Antibody recognition of the sulfur reduction protein DsrE

The target was the sulfur reduction protein DsrE from Lactobacillales, possibly a single domain of it. Its binding site spanned several strands and their neighbouring helices and loops, mixing acidic side chains with hydrophobic patches.

Target sequence: MHKVVFHIDEPEKWPHTLSNITNLLDYGKVNQETYEIVVLVNGDAITGYLDETLRNSIEQFNEEGIGFHACNNSMNSHHVKATDLPENVEIVSAGVADLVSLQEQGFAYVKA

Starting antibody Fv: VH: QVQLQESGPGLVKPSQTLSLTCSFSGFSVSSARIGAGWIRQPSGKGLEWLAYIYLLTEGHYNPSLKSRLTISKDTSKNQVSLKITSVTAADTAVYFCARVRRNILDYWGQGTLVTVSS VL: DIQMTQSTSSLSASVGDRVTITCRASQRIDELLAWYQQKPGKAVKLLIYYADVLESGVPSRFSGSGSGTDYTLTISSLQQEDFATYFCQQALDFPITFGQGTKLEIK

In silico complex, binder last:
């Protein structure tokens, strides 16, 4: 099994990153490989969690086993409260610390 | 109906490995939206977080016990397990499993007492 | 590590009283705080999350408030079934930490 963390820090990178996740999952199905996937979002990209279309996509990806993380520091700087997030998004105290921790657990880093 | 039930040995001798299992009903532990965790409470004391597991392998451990702890999911049995190696009397406690969302424990099992004694 | 302090370990009150239980964090936790109720021999029950959001099925006499480092749980009119120990828990960062607990005793 493979482990991957996708990092989104710019709002415009959301669609391409989600498309790449779909492509990776499809690649895994064809090649009989499984992926454990986390998406860590920080910076200005945090506002994507407020976008209705992206929220629907996040819910669908969660049903497929994709984890989504929100950086609390970025939430604060963009006035995003925990209650504003999709229910199934996890909150981490600092996005970069979460990226370090995931990589120490064996997650490969993919920059959007 | 969401239910969690701990299963454990009751009595463990010092230096042995403590193994605990949490069985889930009313939801699937294979869902990435749902984490699971273990908390313990020594008699007359507070709650101590041990470990959370969110995805298949994404785990977080209490650093004071990290080298002794292993948390894992068995999606085929809808179970989560915890192992604690090299136990001592300090590991005597009631052990709870719980369902986790955003580090918050929305459903708990009733707990299982584990006594570490020779 | 974020330390959670419940300065009162035991509190006595009568049925019908308004009861307030306090919890302090060693640093700001941005309202990422939960309250739990524990009764002997029972599963622990989530009461409140995000400092002030009432969990489904929890009686409306329970409420939470606070911000920054200072948080409170309030029971507006104490009932006999509210005799329990109450714990706060910060949900911001690992390691996850709990307050020491406040045992509520009914006179």

All structures and binding effects described here were computed, not measured. Antibody residues are marked HC (heavy chain) or LC (light chain) and numbered sequentially along each chain; unmarked residues belong to the target. Each design was built on the best design so far, initially the starting antibody, and compared with it.

The design with HC R101M, in CDR-H3, was predicted to underperform the starting antibody. Arginine had only grazed E87 and E90, and methionine similarly brushed E87 and N88, while HC R102 lost its packing against I91. A positive charge may have suited this acidic patch even without close contact. Arginine was retained.

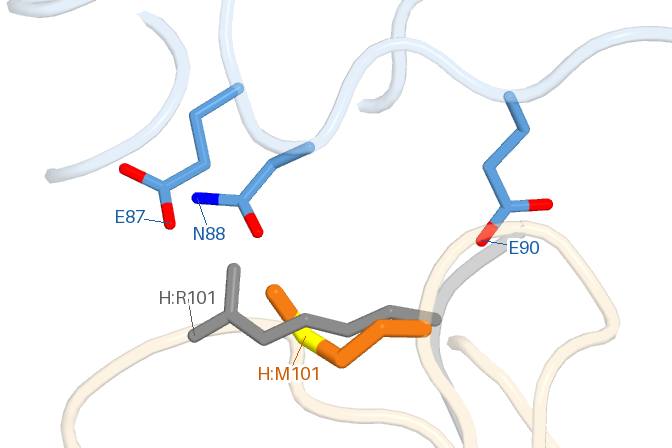
HC R101M near target E87, N88 and E90, with the old side chain in gray, the new one in orange and target residues in blue. Throughout, dashed lines are the polar contacts of just the one model drawn; the description keeps to bonds found in a majority of the models.

Modelling placed HC G59T, in CDR-H2, far above the starting antibody. Both residues made a backbone hydrogen bond to Q105, so the differences lay elsewhere. HC E58 gained a hydrogen bond to H69, HC T57 settled against E36 and HC A32 against N62, while HC L56 left M1. Threonine is less flexible than glycine and may have steadied the loop. The replacement was carried forward.

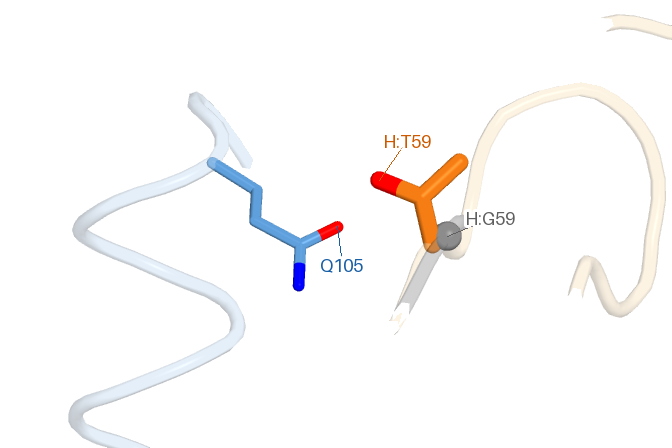
HC G59T beside target Q105.

For HC T57N in CDR-H2 together with LC R28H in CDR-L1, the prediction was far weaker binding. Threonine had hydrogen-bonded to K3 and E36 and packed against E36; asparagine kept only the bonds to E36. Packing of HC L55 on G67 and HC R102 on I91 also disappeared. Neither residue at LC 28 touched the target consistently, which suggested the heavy-chain replacement as the cause without isolating it. Neither was kept.

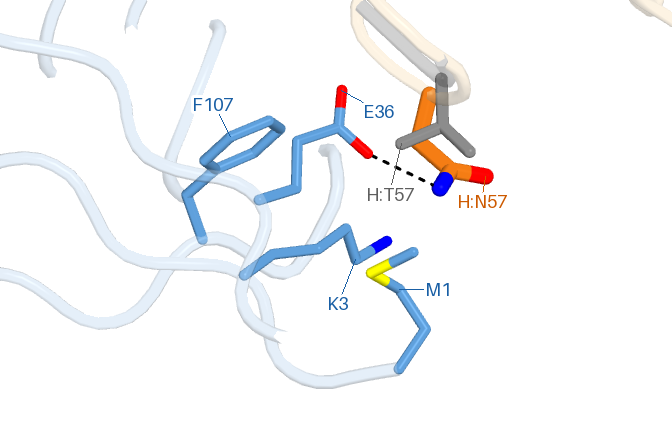
HC T57N with target M1, K3, E36 and F107.

When the antibody took on HC R33G, in CDR-H1, the result was an improvement in predicted binding. Arginine had rested against N88, whereas glycine only skimmed N88 and E90. However, HC R101 now hydrogen-bonded to N88, HC R102 bonded to the backbone of E87, and packing against E36 passed from HC T57 to HC L56. Removing the long side chain plausibly made room for CDR-H3. Glycine was carried forward.

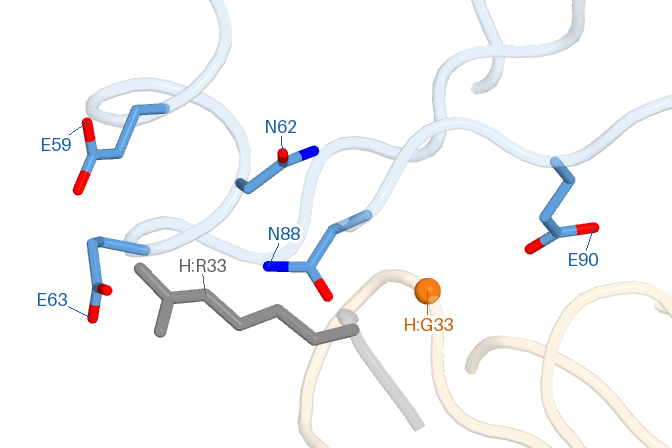
HC R33G with target N62, E63, N88 and E90.

With LC L32A applied to CDR-L1, predicted binding went down sharply. Leucine had lain against I91, a pairing of hydrophobic side chains that alanine was probably too short to maintain. The variant could not be placed reliably on the target, so its contacts remained unknown. Leucine stayed.

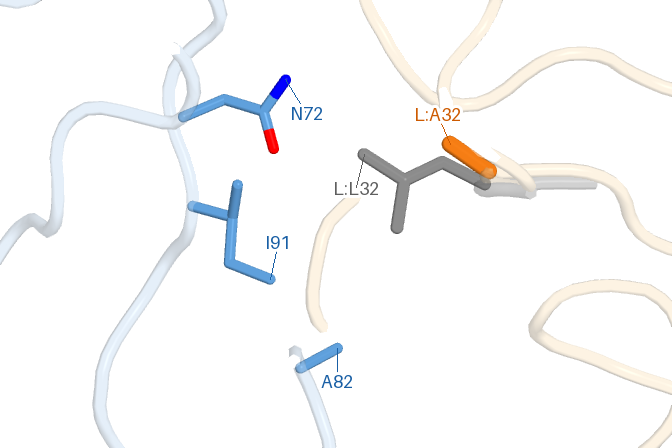
LC L32A, laid onto the earlier design's pose, with target N72, A82 and I91.

The design with HC L56E, in CDR-H2, was predicted to match the best design so far. Glutamate gave up leucine's packing against E36 but preserved the contact with M1 and the backbone hydrogen bond to E36. That bond required no particular side chain, which may explain the tolerance. The replacement was not adopted.

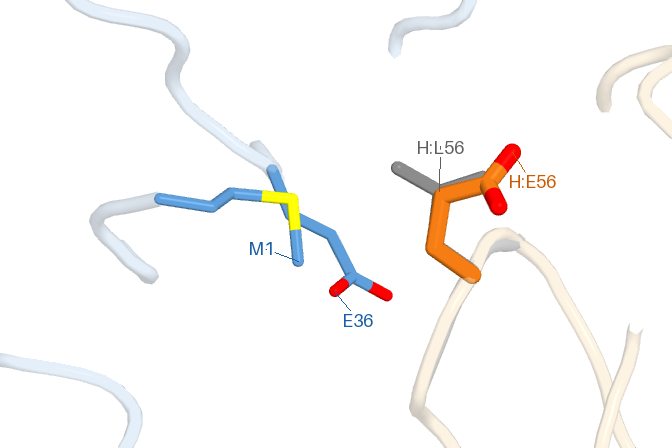
HC L56E beside target M1 and E36.

Modelling placed LC Y50F, in CDR-L2, level with the best design so far. Either ring lay against A82 and T83, suggesting that the hydroxyl added little. Elsewhere, HC R101 and HC R102 gained packing against E87, while HC L56 lost it against E36 and HC R102 against L85. Tyrosine was retained.

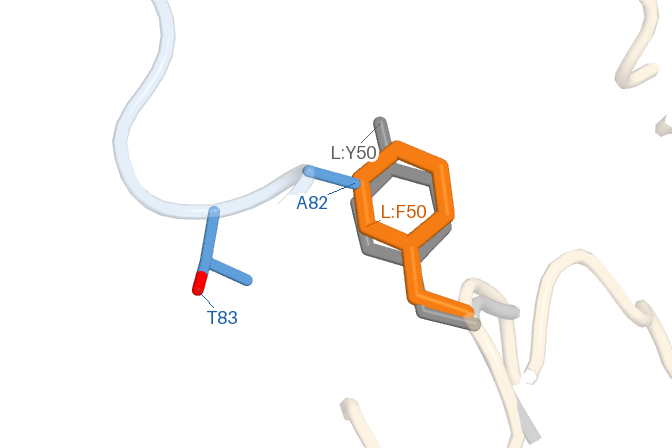
LC Y50F beside target A82 and T83.

For HC L55I, in CDR-H2, the prediction was weaker binding. Leucine had reached both E36 and G67; isoleucine reached only E36, and HC L56 stopped packing against that residue. Branching closer to the backbone may have fitted poorly against these target strands. Leucine stayed.

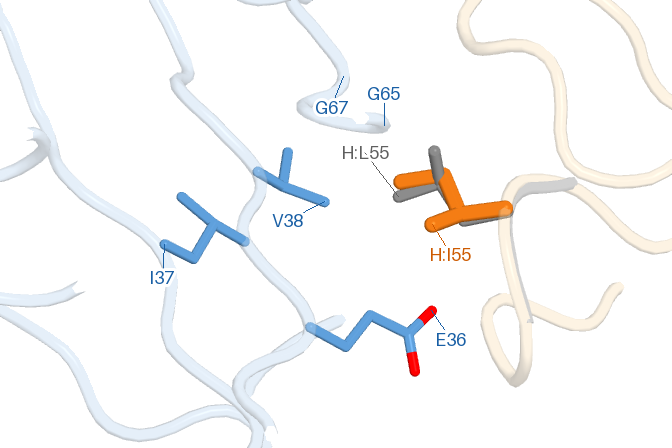
HC L55I with target E36, I37, V38 and G67.

Introducing HC A32L into CDR-H1 resulted in a loss of predicted binding. Alanine had nestled against N62 and G65, whereas leucine held only N62, and HC L56 again lost its packing on E36. Leucine's shape perhaps hindered a close approach to G65, which offered only backbone to lean on. Alanine was kept.

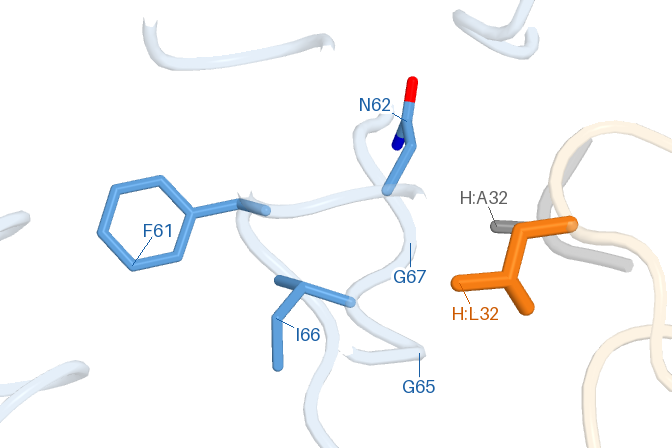
HC A32L with target F61, N62, G65 and I66.

With HC Y54F applied to CDR-H2, predicted binding stayed about flat. Phenylalanine lay against E90 just as tyrosine had, so the ring appeared sufficient for this contact. The replacement was not carried forward.

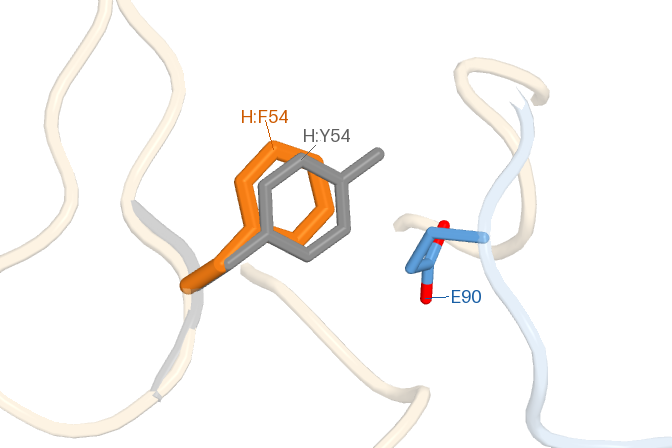
HC Y54F beside target E90.

The design with HC E58K, in CDR-H2, was predicted to underperform the best design so far by a wide margin. Glutamate had sat near the like charges of E90 and D98, so a positive residue might have seemed a better match. Yet lysine, although it packed against H69 and L102, lost both the hydrogen bond to H69 and the backbone bond to E36. Those losses apparently outweighed any relief of repulsion, and lysine was set aside.

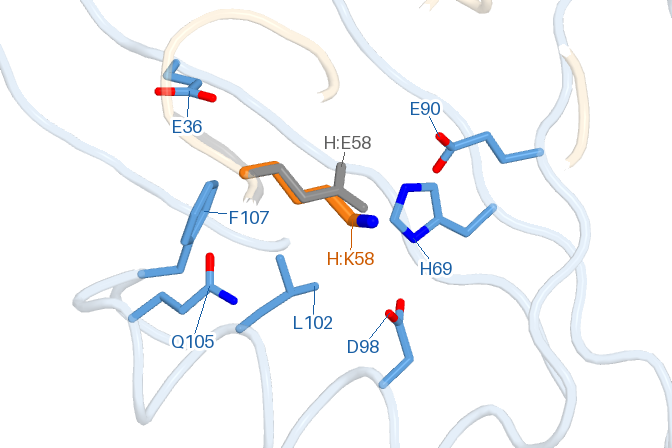
HC E58K with target E36, H69, E90, D98 and L102.

Modelling placed HC R101Y, in CDR-H3, far below the best design so far. By this stage arginine formed a salt bridge with E87 and a hydrogen bond to N88. With tyrosine the antibody sat differently on the target, and the new residue packed against L25 and K29 while hydrogen-bonding to D26 and to the backbone of L25 and D26. As with methionine, losing the positive charge probably mattered. Arginine stayed.

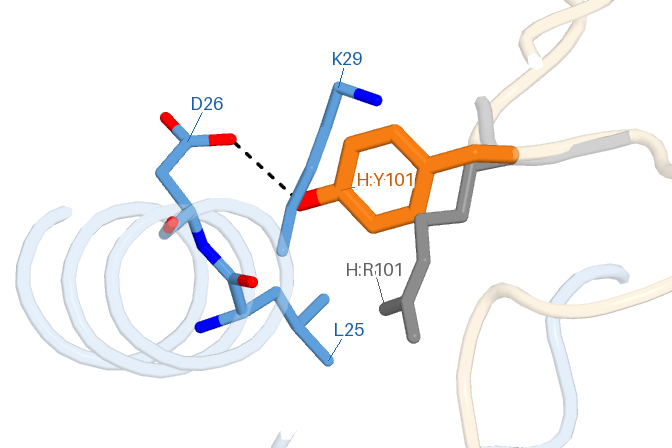
HC R101Y with target L25, D26 and K29, the earlier antibody laid onto the variant's pose.

For HC G35N in CDR-H1 together with HC E58Y in CDR-H2, the prediction was stronger binding. Asparagine hydrogen-bonded to E90, where glycine had made no lasting contact. Tyrosine gave up glutamate's bonds to E36 and H69, but removed a negative charge from acidic surroundings, packed among H69, S101, L102, Q105 and F107, and hydrogen-bonded to D98 and S101. A ring tipped with a hydroxyl seemed well suited to this partly hydrophobic, partly polar surface. HC T59 also gained a hydrogen bond to Q105 and HC T57 regained packing on E36, while HC A32 left N62. Both replacements were carried forward, their separate contributions unresolved.

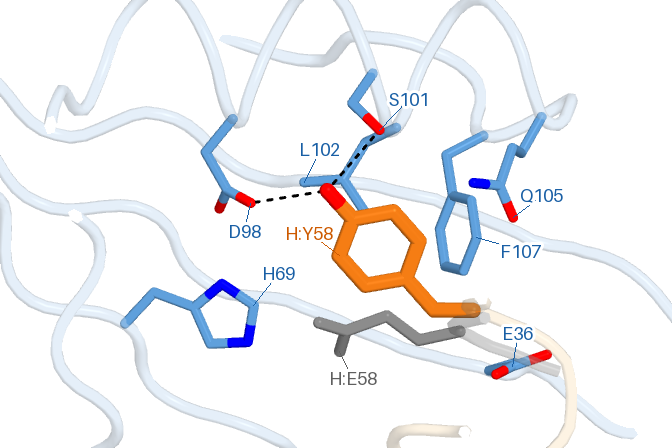
HC E58Y with target H69, D98, S101, L102, Q105 and F107.

When the antibody took on HC Y58R in CDR-H2 and LC D30E in CDR-L1, the result was a loss of predicted binding. Arginine formed a salt bridge with D98, hydrogen-bonded to S101 and Q105, and kept tyrosine's packing except against H69; HC T59 lost its added bond to Q105. At LC 30, aspartate had bonded to both N72 and N76, whereas the longer glutamate engaged only N76. Either replacement could have been responsible, and neither was kept.

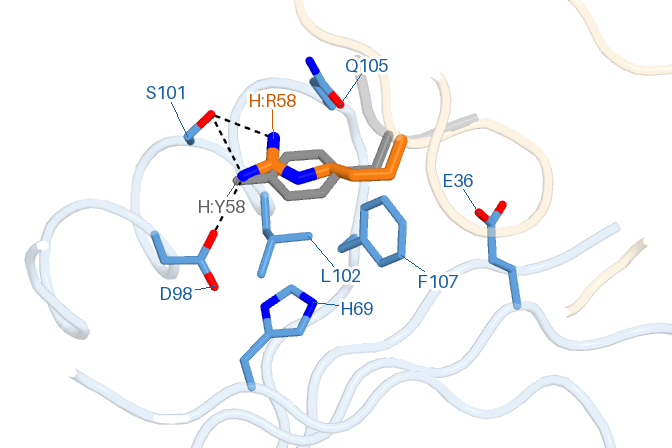
HC Y58R with target H69, D98, S101, L102, Q105 and F107.

With HC A32I in CDR-H1 and HC L55G in CDR-H2 applied together, predicted binding stayed about flat. Isoleucine preserved alanine's contact with G65, while glycine surrendered leucine's packing on E36 and G67 and merely grazed E36. The contacts did not explain why this loss carried no apparent cost, and the two replacements may have offset each other. The pair was not adopted.

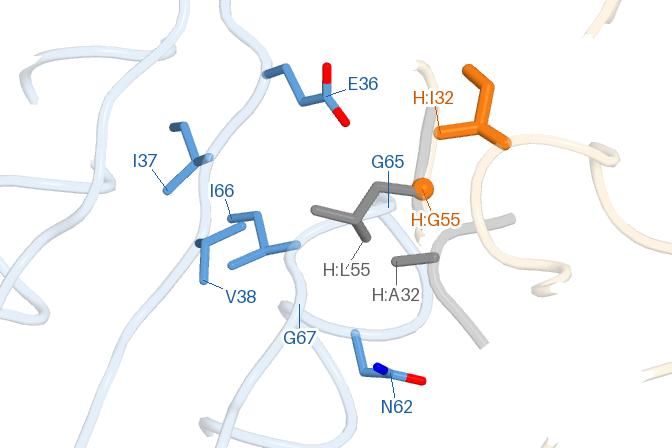
HC A32I and HC L55G with target E36, N62, G65 and G67.

The best design overall carried HC R33G, HC G35N, HC E58Y and HC G59T, with the light chain unchanged. It was predicted to bind far better than the starting antibody, and its interface was modelled with confidence.

Final sequence: VH: QVQLQESGPGLVKPSQTLSLTCSFSGFSVSSAGINAGWIRQPSGKGLEWLAYIYLLTYTHYNPSLKSRLTISKDTSKNQVSLKITSVTAADTAVYFCARVRRNILDYWGQGTLVTVSS VL: DIQMTQSTSSLSASVGDRVTITCRASQRIDELLAWYQQKPGKAVKLLIYYADVLESGVPSRFSGSGSGTDYTLTISSLQQEDFATYFCQQALDFPITFGQGTKLEIK

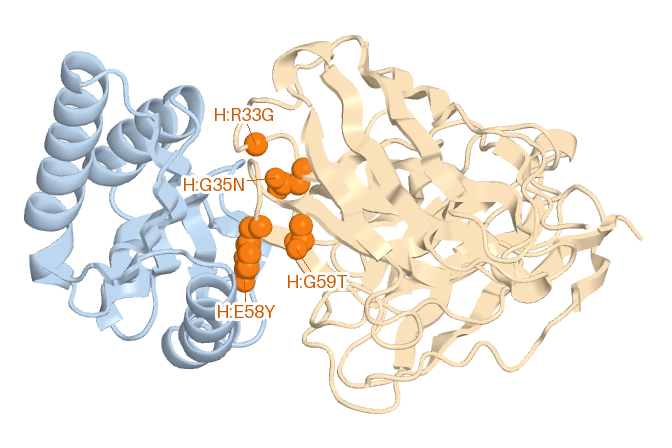
The whole final complex, with the target in pale blue, the antibody in pale orange and side chains that differ from the start as orange spheres.

Taken together, the predictions favored a CDR-H2 held to E36 through the backbone of HC 56 and HC 57, with threonine at HC 57 also bonding to K3 and threonine rather than glycine at HC 59. They favored tyrosine at HC 58, spanning the surface between H69 and the helix bearing D98, in combination with asparagine at HC 35 facing E90. Near E87 and N88 they preferred glycine at HC 33 and positively charged arginine at HC 101, while HC R102, never varied, gripped the target backbone. The light chain supplied hydrophobic leucine at LC 32 against I91, an aromatic ring at LC 50 against A82 and T83, and aspartate at LC 30 bridging N72 and N76.

The predictions argued against lysine at HC 58, methionine or tyrosine at HC 101, alanine at LC 32, leucine at HC 32 and isoleucine at HC 55, as well as the pairs HC T57N with LC R28H and HC Y58R with LC D30E. They tolerated glutamate at HC 56 and loss of the hydroxyl at HC 54 or LC 50. Although the site was rich in acidic residues, they favored positive charge only in particular places, with shape and hydrogen bonding appearing to count for more elsewhere.